Student: The target is a SnoaL-like protein from Actinomycetes, with this sequence: MNCLHRLMVSHHDHLADWLSEGKPGSFQAFLDAHDPDFSLVTVPGELLDLAALRSGLSRGGGSRPGLRIRISDMTHLIPGVCQFREQHEVDNRVVDMRIVTAVVRDGRVLGLQETARPVAED

The starting minibinder is: MLEDYVRRLEDFLRRHGVPYTEEQARGLAKIFMDHDDFDPDSVKFALHVNGFRARLSDEELMEMVREVQR

Modelled complex:
């Protein structure tokens, strides 16, 4: 019963591979995993669609050397809807932490809403 | 060089009161150094993937690109 977890891990691994190393296959796999009606609500409240994601992300290949993305603490809210922590690390340093609600339809990401968490604790 | 792009980006961010970390600035500057033909949505996504949390107007986004790519 971890289909959403595996999907979210795979999704973010493809993204991280693209951003860190510019692997074209990872970029295409990441794009193909989105529902045509995909929407993203960014931390500051920008609403972006699949076309904006494709356009913006196409410029991101290799922009984040050493980036890894870890998914943790997933809660299944209802079928197809989960919430989790998304941690960005560069060279084993945590550089970003987000709480994400994801909506999945027919095995594809339909929606993401992300909020920010403080990275530094001390 | 990347350092010049970082410096120009940091100047813009400070002038507009946008909080940032060095890691965020380096990632965004890398994107601006390696590409052109940005539109506001592509800049918004670049900000998103680099973890920026402030919102800028479309005009400010394009001013940022122009100043950093100068």
């Amino acid at each position: 019963m971890n289909c959403l977890h595996r999907l979210m891990v795979s999704h973010h691994d493809h993204l991280a591979d693209w951003l860190s190393e510019g692997k074209p296959g990872s970029f295409q796999a990441f794009l193909d995993a989105h529902d045509p009606d995909f929407s993203l609500v960014t931390v500051p409240g920008e609403l972006l669609d699949l076309a904006a994601l494709r356009s913006g992300l196409s410029r991101g290949g290799g922009s984040r050397p050493g980036l890894r993305i870890r998914i943790s603490d997933m809660t299944h809210l209802i079928p197809g809807v989960c919430q989790f922590r998304e941690q960005h690390e560069v060279d084993n340093r945590v550089v970003d932490m987000r709480i994400v609600t994801a909506v999945v339809r027919d095995g594809r990401v339909l929606g993401l809403q992300e909020t920010a968490r403080p990275v530094a604790e001390d | 060089m990347l350092e010049d792009y970082v410096r120009r980006l940091e100047d813009f961010l400070r002038r507009h009161g946008v909080p940032y970390t060095e890691e965020q600035a380096r990632g965004l500057a890398k994107i601006f150094m390696d590409h052109d033909d940005f539109d506001p949505d592509s800049v918004k996504f670049a900000l998103h993937v680099n973890g920026f949390r402030a919102r800028l107007s479309d005009e400010e986004l394009m001013e940022m690109v122009r100043e950093v790519q100068r």

All structures and effects here are computed, not measured, and come from evaluating the interface of predicted complexes.

In the first trial, the binder has lysine in place of Arg53. That loop arginine touches the target's Val43 and Ala116, forms a salt bridge with Asp96 and hydrogen-bonds to the Arg117 backbone. Is the variant predicted to bind more strongly?

Tutor: No, predicted binding is comparable, so Arg53 stays. Lysine keeps the packing and salt bridge but loses the hydrogen bond, which suggests that a long, positive side chain is enough.

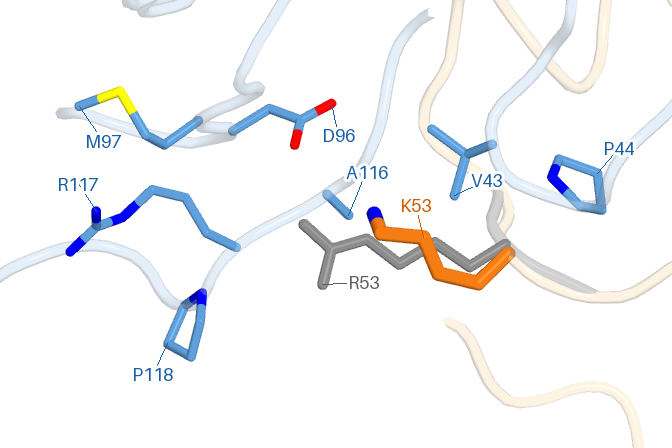
Lysine (orange) in place of Arg53 (gray), with target residues in blue, including Val43, Asp96, Ala116 and Arg117. These views use one predicted model apiece and draw its polar contacts as dashes; the text counts only contacts that most of the models share.

Student: Asn50, in the binder's third helix, only grazes the target's Arg64. Would histidine in place of Asn50 give me a better binder?

Tutor: Yes, a far better one by prediction, and it becomes the working design. Histidine lies against the target's Ser63 and Arg64 and hydrogen-bonds to Ser63, while the binder's Glu23 gains a salt bridge with Arg64. The ring probably offers this target loop more surface while remaining polar.

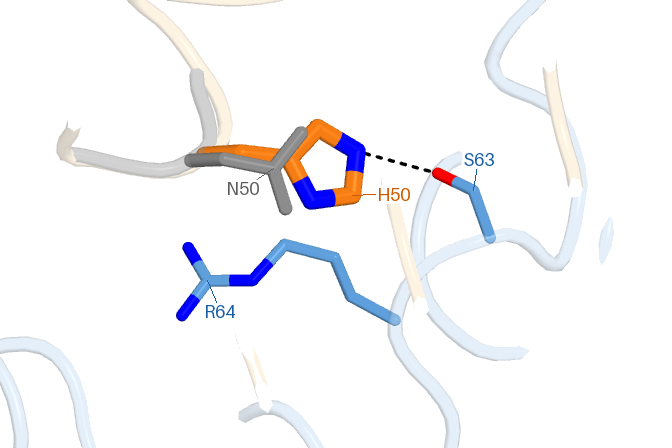
Histidine in place of Asn50, with the target's Ser63 and Arg64.

Student: In the same helix, Asp41 touches the target's Leu48 and Ala52, and Ser42 touches Ser55. Would you expect methionine in place of Asp41, with glutamine in place of Ser42, to destabilise the complex?

Tutor: Yes, the model strongly destabilises it, so both are dropped. Methionine keeps the old contacts, and glutamine hydrogen-bonds to the target's Ser55 and reaches Gly56 and Arg59. However, the binder's Ile31 loses Arg59 and Gly60, and its Glu23 trades Arg64 for Arg93. The longer side chains may shift the binder, though neither can be blamed alone.

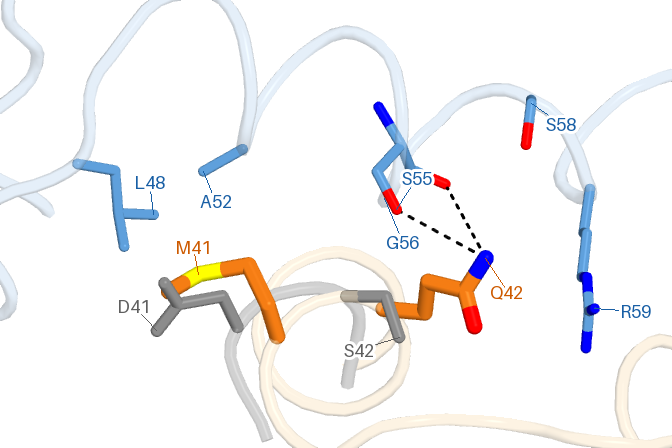
Glutamine in place of Ser42 and methionine in place of Asp41, with the target's Leu48, Ala52, Ser55, Gly56 and Arg59.

Student: In the binder's loops, Phe38 rests against the target's Arg59, and Arg55 forms a salt bridge with Glu46. Is binding worse or better with leucine in place of Phe38 and glutamate in place of Arg55?

Tutor: Much worse, the prediction says, and neither is kept. Leucine makes no lasting contact, and glutamate just brushes the target's Pro44. The binder's Asp36 and Asp37 lose their backbone hydrogen bonds to Arg59, though Asp37 gains a salt bridge to it. Either losing the ring or placing an acid near Glu46 could be responsible.

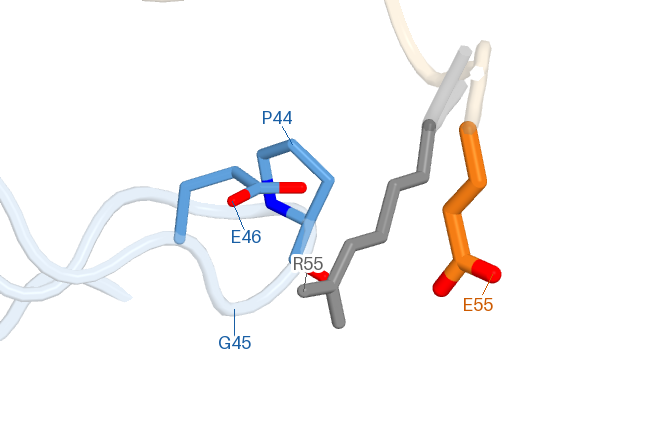
Glutamate in place of Arg55, with the target's Pro44, Gly45 and Glu46.

Student: His48, in the binder's third helix, touches the target's Leu40, Thr42 and Glu114, and hydrogen-bonds to Arg98 through both side chain and backbone. How would lysine in place of His48 change the interaction?

Tutor: It is predicted to weaken it greatly, so His48 stays. Lysine keeps the backbone bond and forms a salt bridge with Glu114, but brings its positive charge close to Arg98. That repulsion probably outweighs the new attraction.

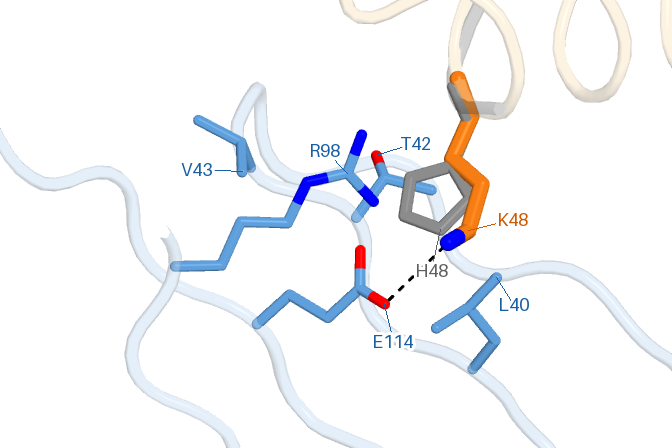
Lysine in place of His48, with the target's Leu40, Thr42, Arg98 and Glu114.

Student: Ile31, in the binder's second helix, touches the target's Arg59, Gly60 and Ser63, while Ser42 meets Ser55. With valine in place of Ile31 and glycine in place of Ser42, is stronger binding predicted?

Tutor: Yes, predicted binding is far stronger, and both join the working design. Valine touches only Arg59, and glycine sits lightly by the target's Ala52, Ser55 and Gly56. The binder's Asp39 gains a hydrogen bond to Ser55, and its Phe45 trades Gly56 for Ala52. Less bulk may let the helices settle together better, but the credit belongs to the pair.

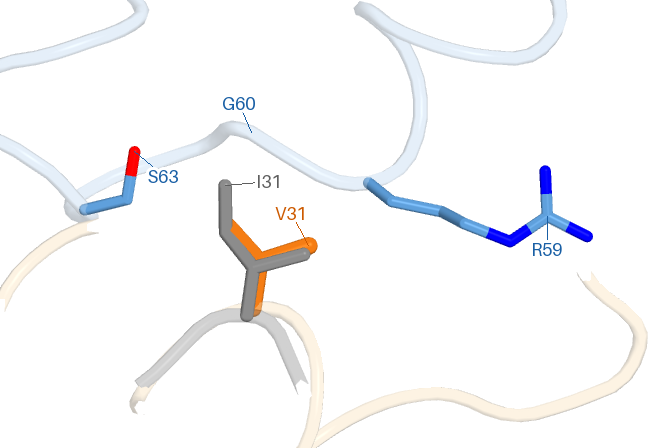
Valine in place of Ile31, with the target's Arg59, Gly60 and Ser63.

Student: Ala46, in the binder's third helix, has no consistent contact with the target. Would leucine in place of Ala46 make a better binder?

Tutor: Yes, a better one in the model, and it is carried forward. Leucine reaches the target's Gly56. Glycine has no side chain and leaves a shallow spot on a helix, which a medium-sized nonpolar group plausibly fills.

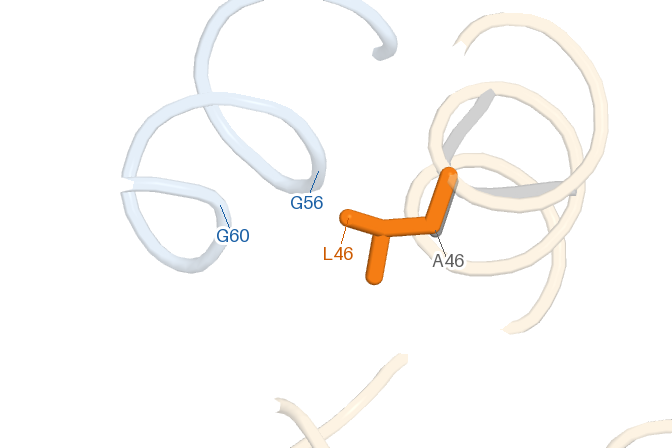
Leucine in place of Ala46, with the target's Gly56 and Gly60.

Student: The binder's Arg55 now touches the target's Pro44 as well as pairing with Glu46. Would you expect histidine in place of Arg55 to destabilise the complex?

Tutor: No, computed stability stays about the same, and Arg55 remains. Histidine hydrogen-bonds to Glu46 and gives up the Pro44 contact and the salt bridge, so those seem dispensable.

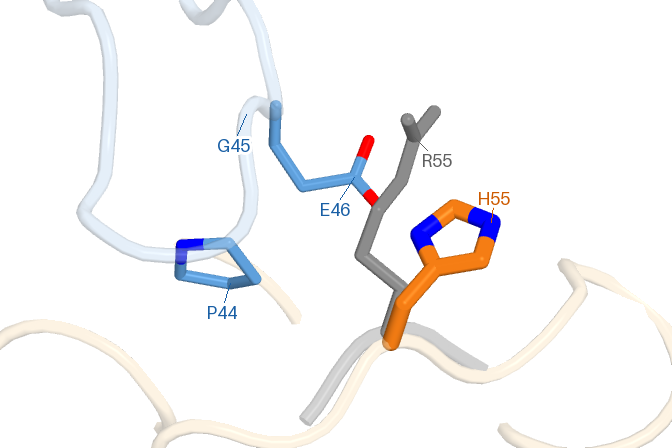
Histidine in place of Arg55, with the target's Pro44, Gly45 and Glu46.

Student: Phe45, in the binder's third helix, sits among the target's Leu40, Leu48, Ala52, Leu53 and Leu57. Is binding worse or better with isoleucine in place of Phe45?

Tutor: Neither; predicted binding is about level, and Phe45 stays. Isoleucine loses Leu40, adds Gly56 and keeps the rest. This greasy patch apparently accepts a hydrophobic side chain without a ring.

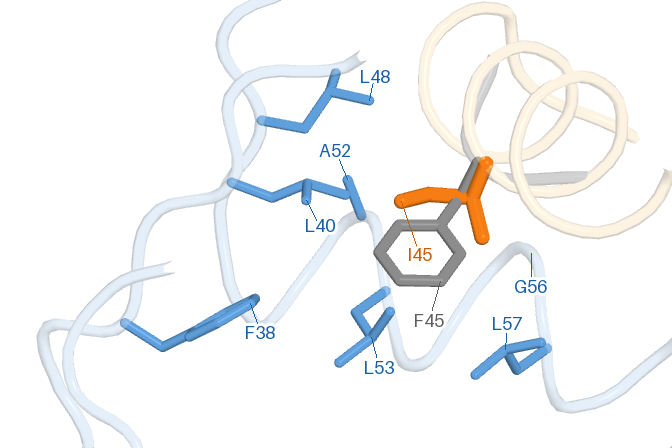
Isoleucine in place of Phe45, with the target's Leu40, Leu48, Ala52, Leu53, Gly56 and Leu57.

Student: The binder's Leu46 lies against the target's Gly56. How would tyrosine in place of Leu46 change the interaction?

Tutor: It would weaken it sharply, according to the prediction, so leucine is retained. Tyrosine touches Gly56 and Gly60 and hydrogen-bonds to the target's Ser63, while the binder's Asp41 loses Ala52. The added contacts don't explain the drop. Perhaps the ring is too large for this shallow spot.

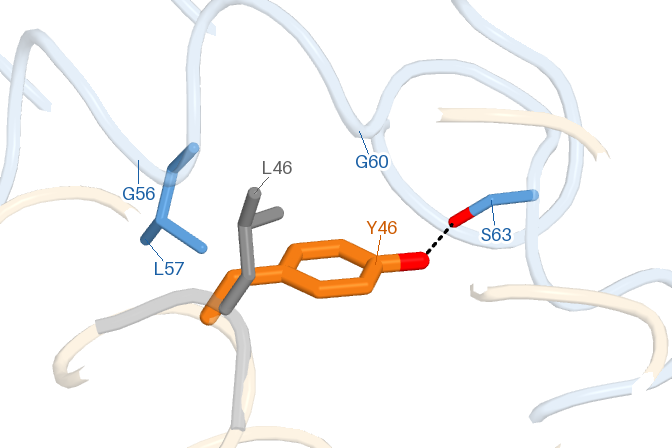
Tyrosine in place of Leu46, with the target's Gly56, Leu57, Gly60 and Ser63.

Student: The binder's Val31 touches the target's Arg59. Its Val49 touches Leu19 and Leu57 and makes a backbone hydrogen bond to Arg64. Is a variant with alanine in place of both Val31 and Val49 predicted to bind more strongly?

Tutor: No, it is predicted to be comparable, and both valines stay. Ala31 hardly reaches Arg59, and Ala49 leaves the leucines but keeps the backbone bond. The binder's Phe45 picks up the target's Phe38, which may offset the lost packing.

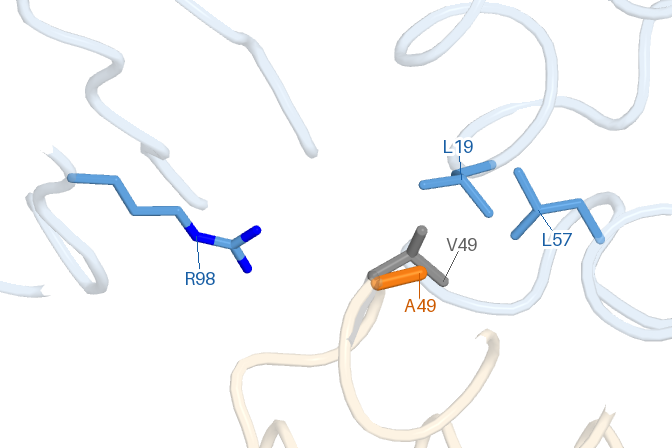
Alanine in place of Val49, with the target's Leu19, Leu57 and Arg98.

Student: The binder's Asp41 rests against the target's Ala52. Would I get a better binder with glutamate in place of Asp41?

Tutor: No, an equivalent one by prediction, so Asp41 stays. Glutamate keeps the charge and the Ala52 contact, and its extra length seems to find no new partner.

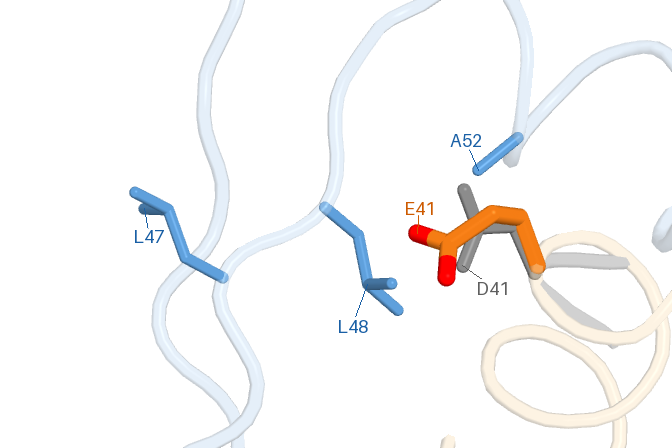
Glutamate in place of Asp41, with the target's Leu47, Leu48 and Ala52.

Student: Would you expect glutamine in place of Arg55 to destabilise the complex, given that arginine's contacts with the target's Pro44 and Glu46?

Tutor: No, modelled stability holds about steady, and the change is not adopted. Glutamine touches only Pro44, and the binder's Arg53 comes near the target's like-charged Arg98. The salt bridge to Glu46 again appears to contribute little.

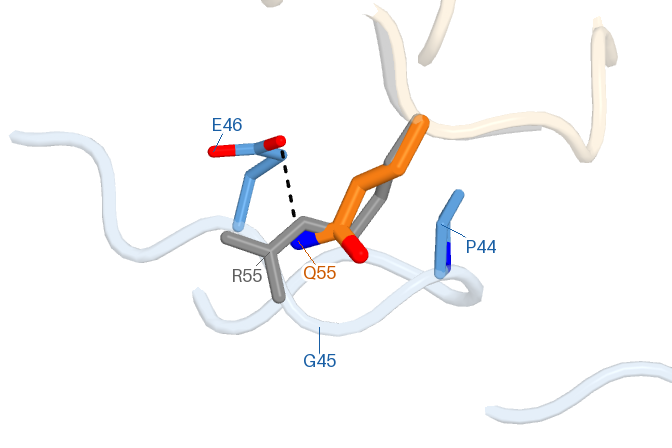
Glutamine in place of Arg55, with the target's Pro44, Gly45 and Glu46.

Student: The binder's His48 still touches the target's Leu40, Thr42 and Glu114 and hydrogen-bonds to Arg98. Is binding worse or better with glutamate in place of His48?

Tutor: Neither; the prediction is essentially unchanged, and His48 remains. Glutamate keeps Thr42 and the backbone bond, forms a salt bridge with Arg98 and hydrogen-bonds to the target's Val43 backbone. It also loses Leu40 and approaches the negative Glu114, so gains and costs may cancel. Lysine faced the mirror-image trade and fared much worse, so charge counting alone doesn't explain this site.

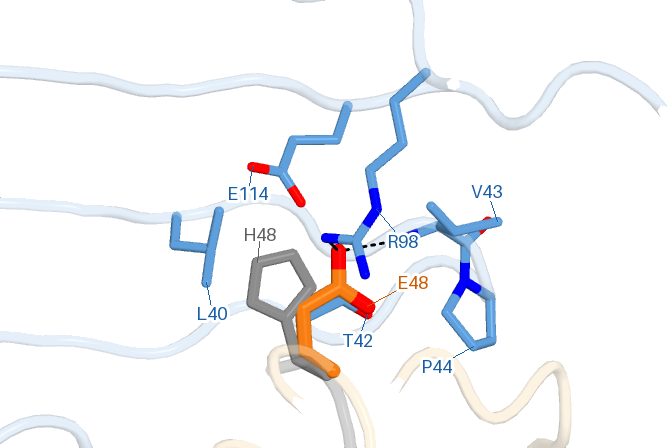
Glutamate in place of His48, with the target's Thr42, Val43, Arg98 and Glu114.

Student: How would isoleucine in place of Arg55, the binder's contact with the target's Pro44 and Glu46, change the interaction?

Tutor: It likely wouldn't change it, going by the model, so Arg55 stays. Isoleucine lies along the target's Pro44, Gly45 and Glu46, while the binder's Arg53 leaves Ala116 and nears Arg98. Position 55 evidently needs neither a positive charge nor a polar group.

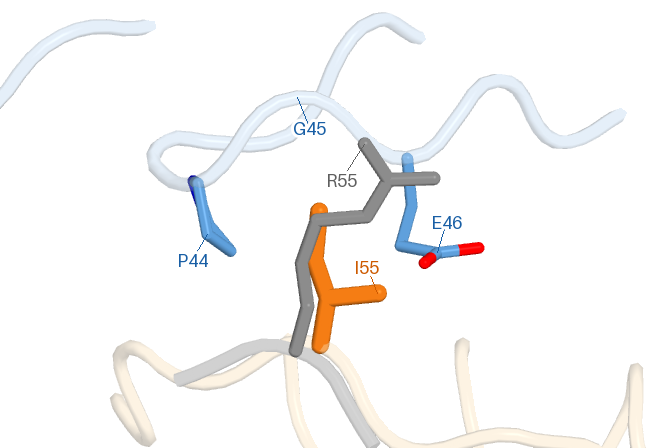
Isoleucine in place of Arg55, with the target's Pro44, Gly45 and Glu46.

Student: The binder's Phe38 touches the target's Arg59, and its Leu46 touches Gly56. With histidine in place of Phe38 and isoleucine in place of Leu46, is stronger binding predicted?

Tutor: No, predicted binding is similar, and neither is kept. Histidine stays against Arg59, though the binder's Asp36 loses its backbone bond there. Flat rings often lie well against arginine, which may be why histidine serves. Isoleucine only skims Gly56 and Gly60, so close contact with Gly56 may not be the whole reason for leucine's earlier gain.

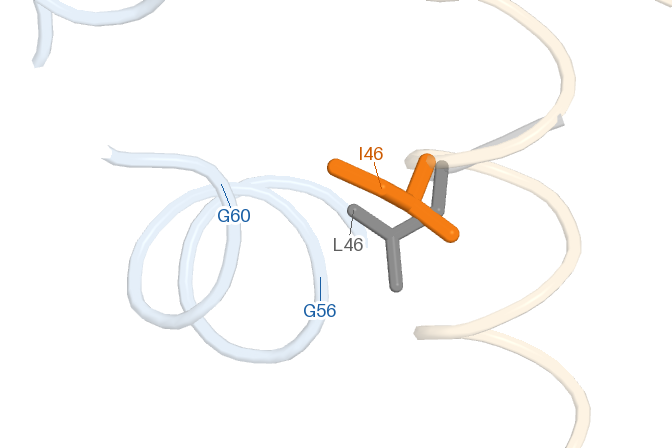
Isoleucine in place of Leu46, with the target's Gly56 and Gly60.

Student: The binder's Asp37 makes a backbone hydrogen bond to the target's Arg59, and its His48 meets Leu40, Thr42, Arg98 and Glu114. Would asparagine in place of Asp37, with alanine in place of His48, give a better binder?

Tutor: No, the computed result is an equivalent binder, and the working design stands. Both positions keep their backbone bonds, alanine still touches Thr42, and the binder's Phe45 gains the target's Phe38. The histidine ring seems dispensable in this pairing, so lysine's penalty probably came from what it added.

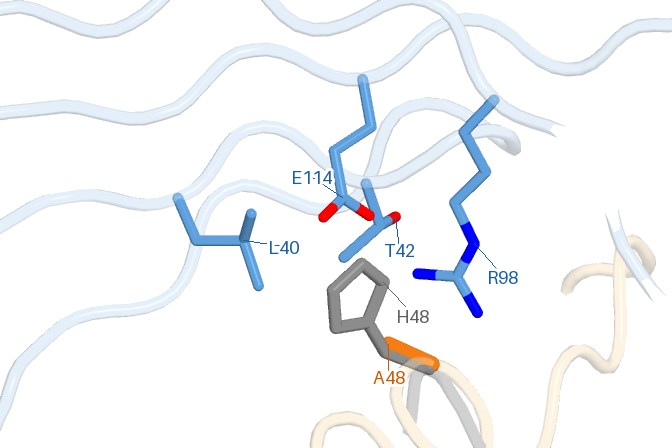
Alanine in place of His48, with the target's Leu40, Thr42, Arg98 and Glu114.

Student: Asp36, in the binder's loop, also hydrogen-bonds to the target's Arg59 through its backbone. Would you expect glutamate in place of Asp36 to destabilise the complex?

Tutor: No, predicted stability is much the same, and Asp36 stays. Glutamate makes the same bond, presumably because lengthening the side chain leaves the backbone in position.

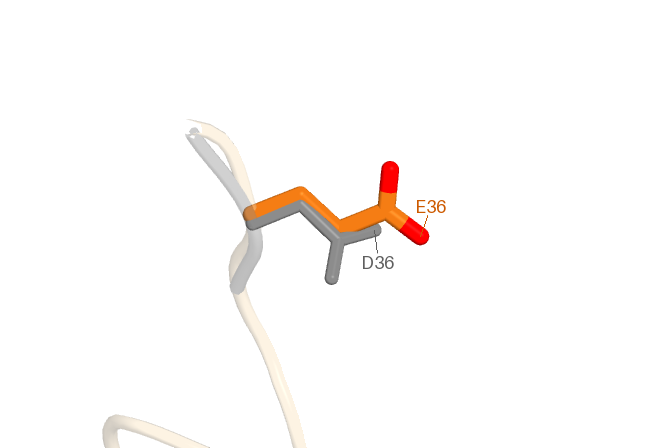
Glutamate in place of Asp36, with no target residue near enough to be drawn.

Student: The binder's Phe45 sits against the target's Leu40, Leu48, Ala52, Leu53 and Leu57. Is binding worse or better with methionine in place of Phe45?

Tutor: Neither; it is predicted to be about equal, so Phe45 is kept. Methionine touches all the same residues. As with isoleucine, hydrophobic bulk seems to matter more than exact shape.

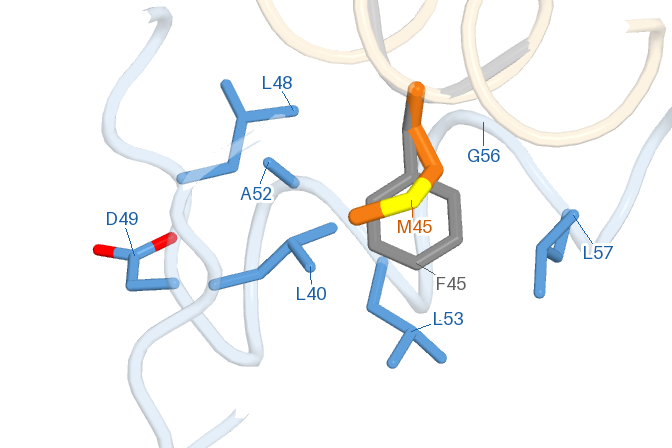
Methionine in place of Phe45, with the target's Leu40, Leu48, Ala52, Leu53 and Leu57.

Student: Which design comes out best overall?

Tutor: The working design, with valine in place of Ile31, glycine in place of Ser42, leucine in place of Ala46 and histidine in place of Asn50. It is predicted to bind far better than the start, with a confidently modelled interface. Its sequence is: MLEDYVRRLEDFLRRHGVPYTEEQARGLAKVFMDHDDFDPDGVKFLLHVHGFRARLSDEELMEMVREVQR

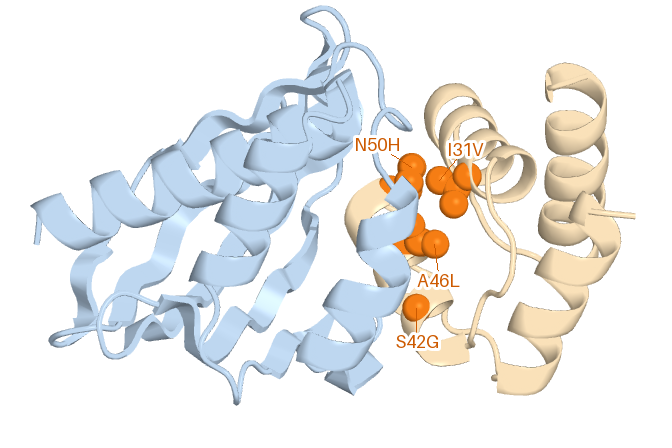
The whole final complex, with the target in pale blue, the binder in pale orange and side chains that differ from the start as orange spheres.

Student: What does this target want from a binder?

Tutor: The predictions favor a binder helix with a sizeable hydrophobic residue at position 45, set into the target's leucine patch. They favor histidine at 50 against the target's Ser63 and Arg64, and a medium-sized nonpolar residue at 46 over Gly56. Smaller side chains at 31 and 42 are favored as a pair.

Around the target's Arg59, the favored designs have a ring at binder position 38 and backbone hydrogen bonds from the preceding loop. Positions 48 and 49 also bond through their backbones, to the target's Arg98 and Arg64, and allow some latitude in side chain. Arginine or lysine suits 53, opposite the target's Asp96, while 55 accepts positive, polar or nonpolar residues.

The predictions argue against lysine at 48 and tyrosine at 46. They also disfavor methionine at 41 with glutamine at 42, and leucine at 38 with glutamate at 55, each tested only as a pair.